The target was a four helix bundle protein from Chloroflexota.

Target sequence: MPYERLEDLRVYQTAIEIADAIWDETIHWKFFEKDTLGKQLVRAADSISANIAESYGRTGTKDVVHFLIYARGSLYETKDHLEKALRRKLVSPDRGIAILKRLAELAPALNAYITAKRKILRQRPTT

Starting nanobody, numbered sequentially along the chain: QVQLVESGGGLVQAGGSLRLSCAASRRTSNILAMAWFRQAPGKEREFVAKIYMGIPYTTYGDSVKGRFTISRDKGKNTVYLQMDSLKPEDTAVYYCAARVFGPFGPFSGREYYWGQGTQVTVSS

Predicted starting complex, target first:
């Protein structure tokens, strides 16, 4: 069971990629859209990776899993805001679908990671 | 460490086309995005195009939008720049660049690794 550094963790890398693509998309929006939906979308997207990173600093199973569940919540919030952006024609269909597809791939990967962490951490003695 | 090798530069008449390619000479899963920049003599290096390695999401500099297309091979660290409707103003050294995840994450080292460049000359 190899230990992975945070920067090598695939769910973290994917979350960063999504967040950066969303930044590239939103940074050129007009002021009103940027100041409303844009802020919420960027915050939610950045929170996916931020919560994964937070879990890396925890040692207790409960804390690790809690932050990974928060990351999952931020993933669905990001999806909701991006779908709004598509409906409001702030993002072209091709670009928005590309990001939504990556979010859809991240969700099961994050769930699998949560499940693996619950199993591994439950089997270790408390320190 | 990523090493990048550009190819496809050359001399072409205005209105013509060229296709540049860039390959990472060493495989790595830590590349976030690959990009093209260009630099004409006496000018600052200018962003041309970027593509993410896991999302088919692309961005372009204003001066090339609609004329240039960045793409990649699936599952490879190779990107292409298709340059159509070339103008003398596109004359520059074109550099491939890669942004990688570093020891402190992609934000704490937000460094591009650079290729050595390939010359594109567009004659009138």
């Amino acid at each position: 069971m190899p230990y992975e550094r945070l920067e090598d963790l695939r769910v973290y890398q994917t979350a960063i990629e999504i967040a950066d693509a969303i930044w590239d998309e939103t940074i050129h929006w007009k002021f009103f859209e940027k100041d409303t939906l844009g802020k919420q979308l960027v915050r939610a997207a950045d929170s996916i990776s931020a919560n994964i990173a937070e879990s890396y600093g925890r040692t207790g199973t409960k804390d690790v899993v809690h932050f990974l569940i928060y990351a999952r919540g931020s993933l669905y919030e990001t999806k909701d805001h991006l779908e709004k952006a598509l409906r409001r024609k702030l993002v072209s269909p091709d670009r928005g679908i590309a990001i939504l597809k990556r979010l859809a791939e991240l969700a099961p990967a994050l769930n699998a990671y949560i499940t693996a962490k619950r199993k591994i951490l439950r089997q270790r003695p408390t320190t | 460490q990523v090493q990048l090798v550009e190819s496809g530069g050359g001399l072409v008449q205005a209105g013509g086309s060229l296709r540049l390619s860039c390959a990472a000479s060493r495989r790595t899963s830590n590349i976030l995005a690959m990009a093209w920049f260009r630099q004409a003599p006496g000018k600052e290096r200018e962003f041309v195009a970027k593509i993410y390695m896991g999302i088919p999401y692309t961005t372009y500099g204003d001066s090339v939008k609609g004329r240039f297309t960045i793409s990649r091979d699936k599952g490879k660290n190779t990107v292409y720049l298709q340059m159509d409707s070339l103008k003398p103003e596109d004359t520059a050294v074109y550099y491939c660049a890669a942004r990688v995840f570093g020891p402190f994450g992609p934000f704490s080292g937000r460094e591009y690794y650079w290729g050595q460049g390939t010359q594109v000359t567009v004659s009138s």

All structures and outcomes here came from computational prediction, and none was tested by experiment.

The first mutant combined Ala33 to Asn in CDR1, Tyr52 to Asn in CDR2 and Phe107 to Leu in CDR3. Honestly, it looked like an improvement in predicted binding, and it became the template for further substitutions. Asn33 hydrogen-bonded to the target's Asp20, where alanine had made no lasting contact. Asn52 traded tyrosine's broad contact with target Glu17, Asp20, Ala21 and Asp24 for a hydrogen bond to the Glu17 backbone, while Leu107 let go of target Ile16. The binder's Leu32 and Lys50 also reached Asp20, the latter through a salt bridge, so better engagement of that acid may have outweighed the losses.

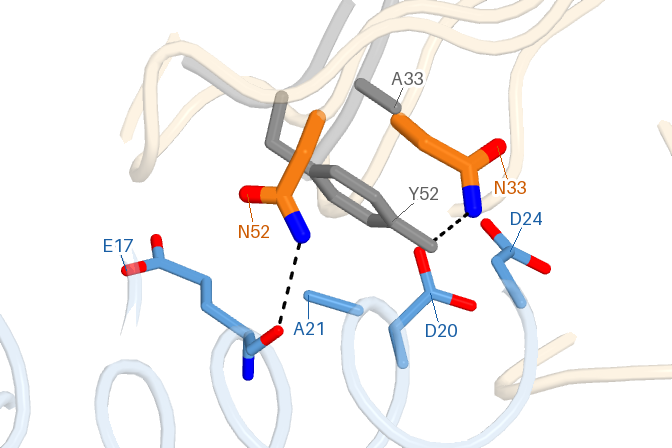
Tyr52 to Asn and Ala33 to Asn beside target Glu17, Asp20, Ala21 and Asp24, with old side chains gray, new ones orange and target residues blue. Throughout, dashed lines are the polar contacts of just the one model drawn; the text goes by what most predictions agree on, which may be fewer bonds.

Carrying Asn30 to Leu and Leu32 to Val in CDR1, plus Thr59 to Asn in CDR2, the binder was predicted to attach less firmly, so the template stayed. Leu30 exchanged a hydrogen bond to target Asp8 for contact with Gln13 and Ile16. Val32 no longer reached target Glu17, and Asn59 left Asp24 to bond with Arg95. The binder's Lys50 also lost its salt bridge to Asp20, a possible cost that could not be traced to one substitution.

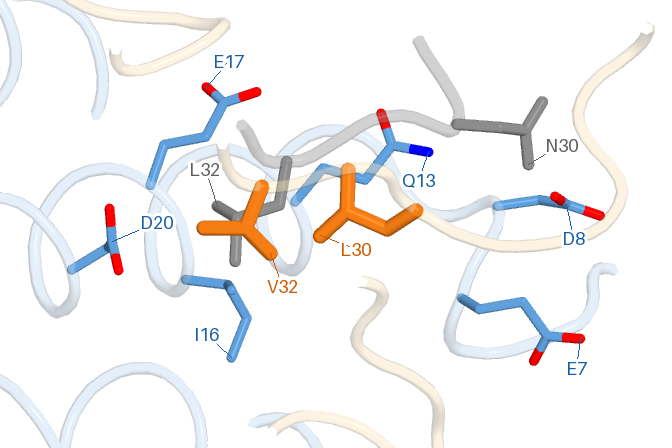
Leu32 to Val and Asn30 to Leu near target Asp8, Gln13, Ile16, Glu17 and Asp20.

Changing Asn30 to Tyr and, in CDR3, Phe101 to Ile seemed to help predicted binding, and this mutant became the template. Tyr30 gave up target Asp8 but lay against Gln13 and Glu17 and hydrogen-bonded to the latter. Tyrosine can do both jobs because its broad ring ends in a hydroxyl. Ile101 kept phenylalanine's contacts with target Gln13 and Ile16 and added Glu7 and Tyr12. Either substitution could have supplied the gain.

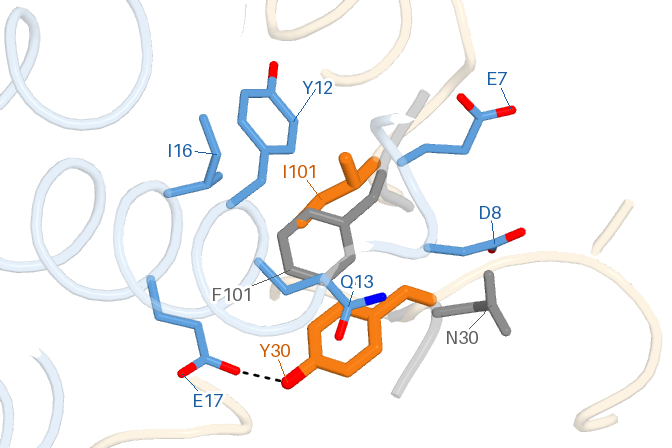
Phe101 to Ile and Asn30 to Tyr near target Glu7, Asp8, Tyr12, Gln13, Ile16 and Glu17.

With Ile55 to Leu in CDR2 and Ile101 to Phe and Gly102 to Thr in CDR3, the binder fell far short of the template in prediction. No reliable arrangement of the complex emerged. Ile55 had nestled among target Glu17, Ile18, Ala98 and Arg102, where leucine's different branching might have fitted poorly, while Gly102 had only grazed Glu7. Phe101 had been tolerated earlier, so it was unlikely to be the whole explanation.

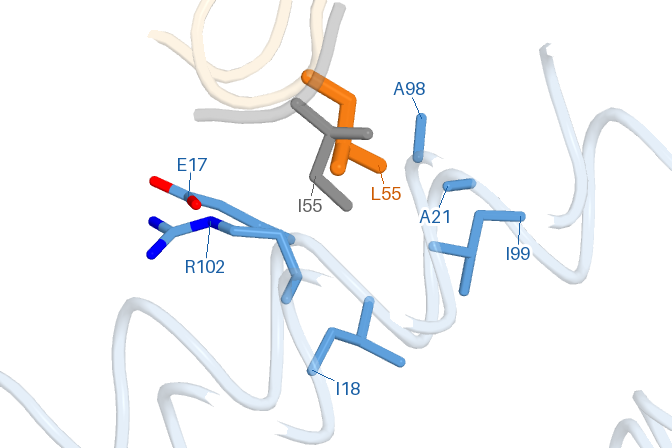
Ile55 to Leu near target Glu17, Ile18, Ala98 and Arg102.

Honestly, the Tyr30 to Asp and Asn52 to Thr mutant looked like a long step backward in predicted binding. Its placement on the target was too uncertain to read contacts from. Both original residues had hydrogen-bonded to target Glu17, and aspartate would have replaced a ring with a negative charge facing an acidic surface, a plausible source of repulsion.

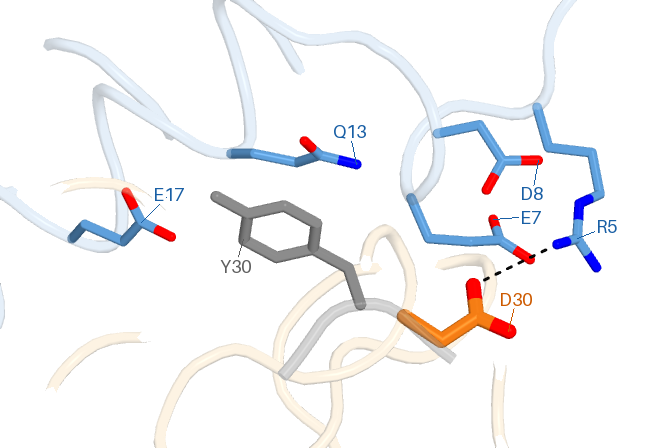
Tyr30 to Asp near target Glu7, Asp8, Gln13 and Glu17.

Carrying Tyr57 to Arg in CDR2 and Gly105 to His in CDR3, the binder was expected to hold much less firmly. Tyr57 had spanned target Ala21, Asp24, Glu25, Arg95 and Ile99, with hydrogen bonds to Glu25 and Arg95. Arg57 formed a salt bridge with Glu25, but lost Ala21 and Ile99 and brought its positive charge close to Arg95. The binder's Leu32, Asn33 and Lys50 all lost hold of target Asp20 too. Position 105 made no lasting contact in either form, so the missing ring was the likelier cause.

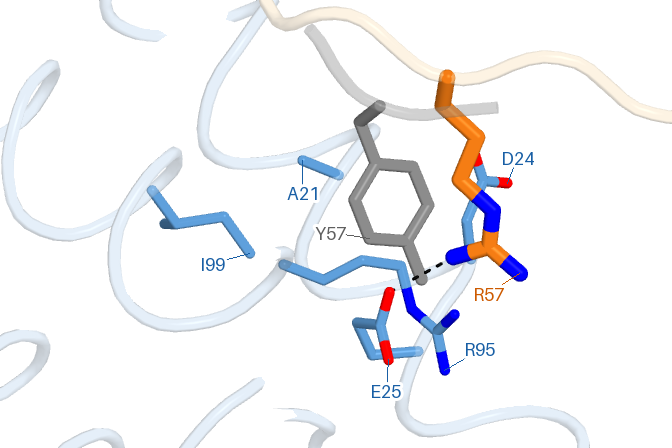
Tyr57 to Arg among target Ala21, Asp24, Glu25, Arg95 and Ile99.

The combination of Thr28 to Ser in CDR1, Gly54 to Leu in CDR2 and Gly102 to Asp seemed to hurt predicted binding badly. The model could not settle on a bound position. Thr28 and Gly102 had merely brushed target Arg5 and Glu7, respectively, but the backbone of Gly54 had hydrogen-bonded to target Arg102. A side chain there might have crowded that close approach, and the new aspartate might have repelled Glu7.

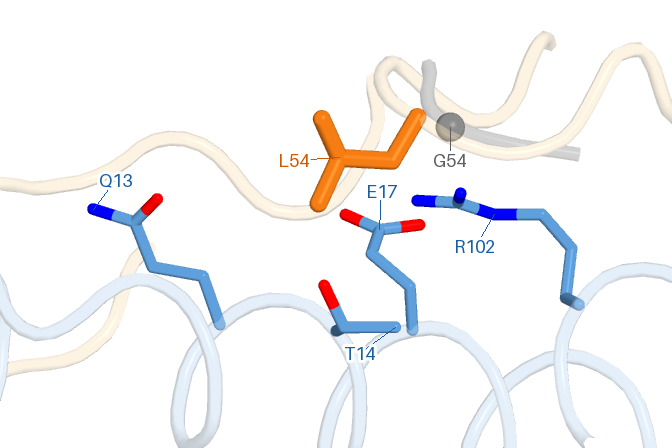
Gly54 to Leu near target Gln13, Thr14, Glu17 and Arg102.

With Leu32 to Val and Gly102 to Pro in place, the binder was predicted to outperform the template, and it took over that role. Val32 kept leucine's contacts with target Ile16, Glu17 and Asp20, and Pro102 still only skimmed Glu7. Elsewhere, the binder's Tyr30 gained a hydrogen bond to Arg10 and its Arg99 a salt bridge to Asp20, although Ile55 slipped off Glu17. Proline restricts the backbone and may have steadied CDR3. Val32 had also appeared in an unsuccessful mutant, so its own contribution remained unclear.

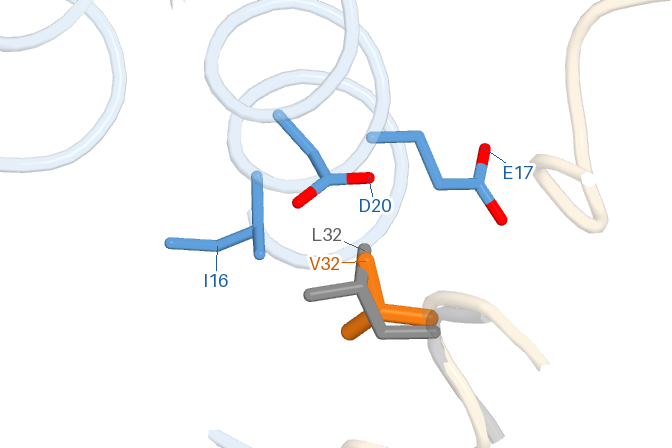
Leu32 to Val against target Ile16, Glu17 and Asp20.

Honestly, the Gly54 to Asn and Tyr57 to Asn mutant looked like a major setback for predicted binding. Asn54 touched and hydrogen-bonded to target Glu17, in place of glycine's backbone bond to Arg102. Asn57 retained only contact with target Arg95, apparently too short to cover tyrosine's patch. The binder also lost the bonds from Tyr30 to Arg10 and from Asn52 to the Glu17 backbone.

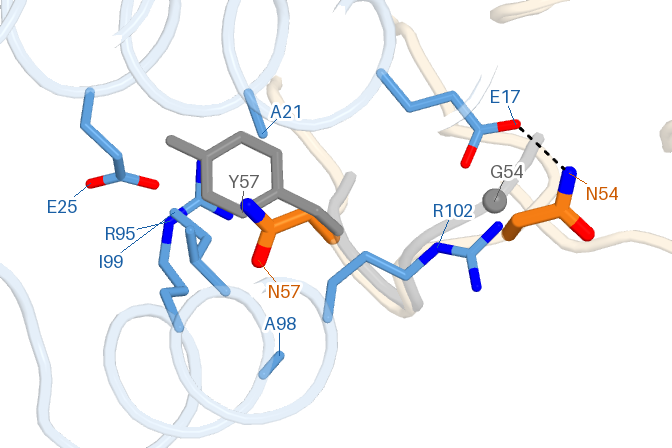
Tyr57 to Asn and Gly54 to Asn near target Glu17, Ala21, Glu25, Arg95, Ile99 and Arg102.

Carrying Ile101 to Leu and Phe104 to Ile, both in CDR3, the binder was predicted to attach less firmly. Leu101 still met target Tyr12, Gln13 and Ile16 but no longer Glu7, and Ile104 lacked the backbone hydrogen bond that Phe104 had made to Glu7. The binder's Pro102 moved against that glutamate, which apparently did not compensate.

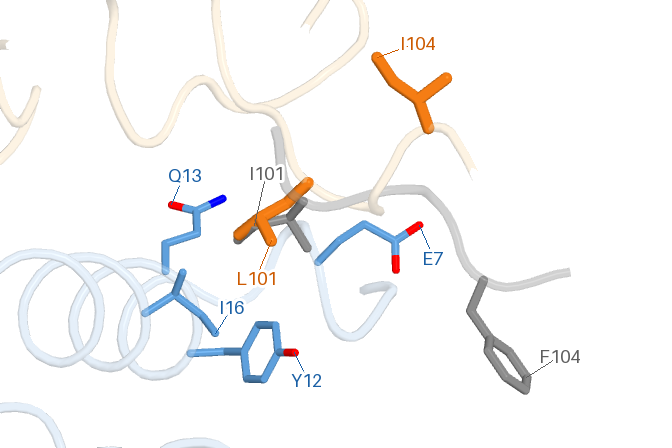
Ile101 to Leu and Phe104 to Ile near target Glu7, Tyr12, Gln13 and Ile16.

Changing Ile55 to Thr and Phe104 to Asp seemed to do serious harm to predicted binding. No trustworthy complex was obtained. Threonine is branched like isoleucine but smaller and polar, so it might have filled the space by target Ile18, Ala98 and Arg102 poorly. Asp104 would have placed an acid where the binder's backbone had bonded to target Glu7.

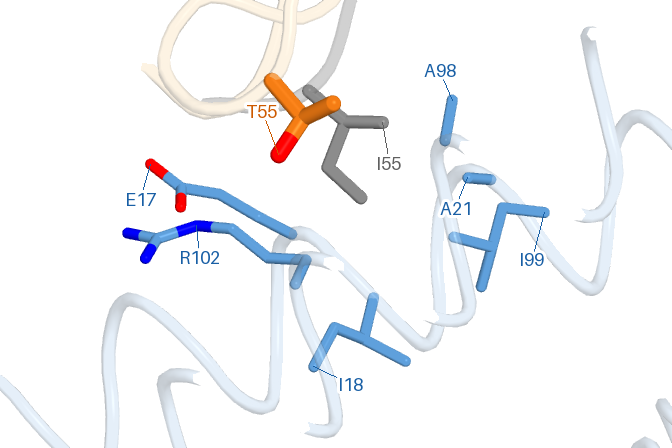
Ile55 to Thr, laid onto the template's pose, near target Ile18, Ala98 and Arg102.

With Pro56 to Gly in CDR2 and Ile101 to Asp in place, the binder greatly underperformed the template in prediction. Again its position was unresolved. Pro56 had rested against target Ala98, and glycine would have removed that ring and loosened the loop. Aspartate was probably a poor match for the site of Ile101, which combined the hydrophobic surfaces of target Tyr12 and Ile16 with the acidic Glu7.

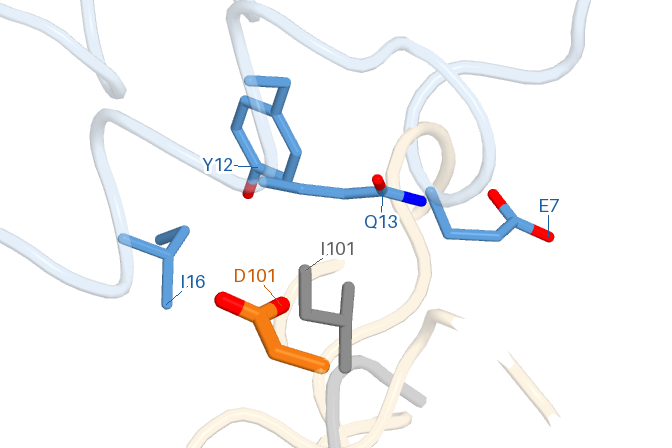
Ile101 to Asp, laid onto the template's pose, near target Glu7, Tyr12, Gln13 and Ile16.

Honestly, the Tyr30 to Arg and Asn33 to Leu mutant looked like a steep decline in predicted binding. Arg30 made only glancing contact with target Glu7, Asp8 and Gln13 and lost tyrosine's bonds to Arg10 and Glu17, so a positive charge near acids did not guarantee a salt bridge. Leu33 could not reproduce asparagine's hydrogen bond to target Asp20, and the binder's Val32 and Lys50 lost that residue as well.

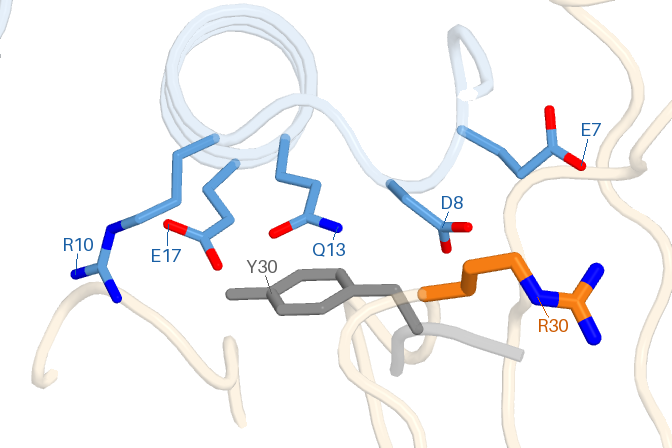
Tyr30 to Arg near target Glu7, Asp8, Arg10, Gln13 and Glu17.

Carrying Tyr30 to Glu and Tyr57 to Gln, the binder was expected to attach far less firmly. The prediction gave no dependable binding geometry. Both replacements could still form hydrogen bonds, but neither offered a ring to lie across the target's helices, and Glu30 might also have been repelled by target Glu17.

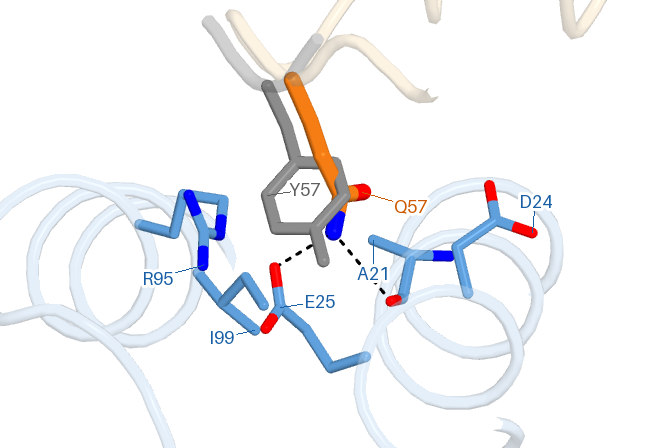
Tyr57 to Gln near target Ala21, Asp24, Glu25, Arg95 and Ile99.

The combination of Tyr30 to Asp, Asn52 to Ser and Ile55 to Met seemed to hurt predicted binding severely. Asp30 lost tyrosine's contacts and sat near the like-charged target Asp8. Ser52 touched target Glu17 without asparagine's bond to its backbone. Met55 gained contact and a backbone bond with Glu17 and kept Arg102, but left Ile18 and Ala98. The binder's Val32 and Lys50 also lost Asp20, and Pro56 lost Ala98, suggesting a wider disturbance.

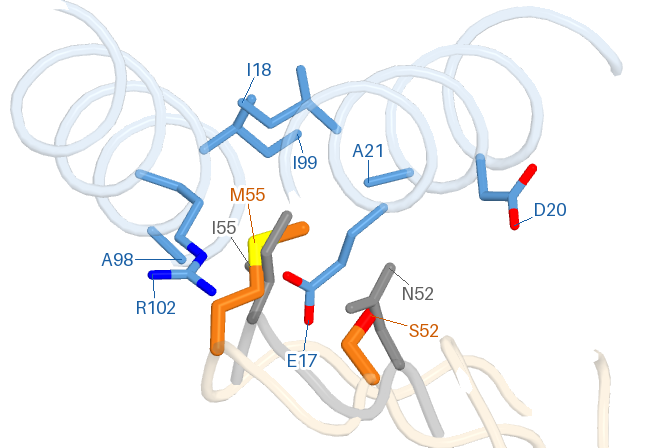
Ile55 to Met and Asn52 to Ser near target Glu17, Ile18, Asp20, Ala98 and Arg102.

The best design was therefore the template carrying Asn30 to Tyr, Leu32 to Val, Ala33 to Asn, Tyr52 to Asn, Phe101 to Ile, Gly102 to Pro and Phe107 to Leu. It was predicted to bind far better than the starting nanobody, with a confidently modelled interface.

Final sequence: QVQLVESGGGLVQAGGSLRLSCAASRRTSYIVNMAWFRQAPGKEREFVAKINMGIPYTTYGDSVKGRFTISRDKGKNTVYLQMDSLKPEDTAVYYCAARVIPPFGPLSGREYYWGQGTQVTVSS

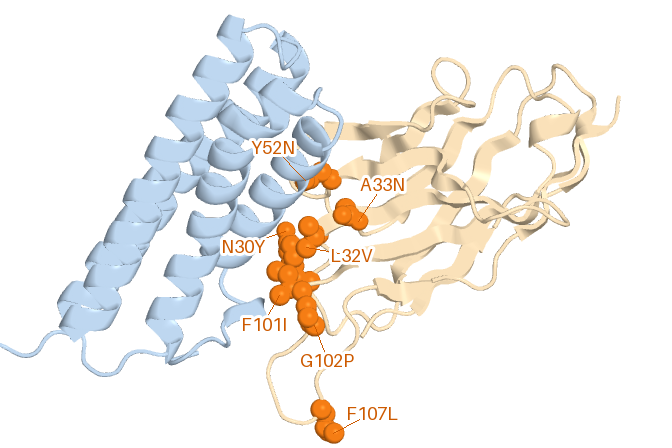
The final complex, with the target pale blue, the binder pale orange and side chains that differ from the start as orange spheres.

Because substitutions always came in groups, the preferences at single positions remained inferences. The predictions favored tyrosines at binder positions 30 and 57, pairing a broad ring with hydrogen bonds, the former to target Arg10 and Glu17 and the latter to Glu25 and Arg95. They favored isoleucine at binder 55, against target Ile18, Ala98 and Arg102, and at binder 101, against Glu7, Tyr12, Gln13 and Ile16. Target Asp20 was best served by the binder's Asn33, Lys50 and Arg99, with Val32 alongside. The binder's Asn52, Gly54, Pro56 and Phe104 were worth keeping for their close fit or bonds involving backbone atoms.

The predictions disfavored acids at binder positions 30, 101, 102 and 104, side chains at 54, and replacing either tyrosine or either isoleucine, even with a similar residue. Every mutant seen to break the salt bridge between the binder's Lys50 and the target's Asp20 was also predicted to bind less well.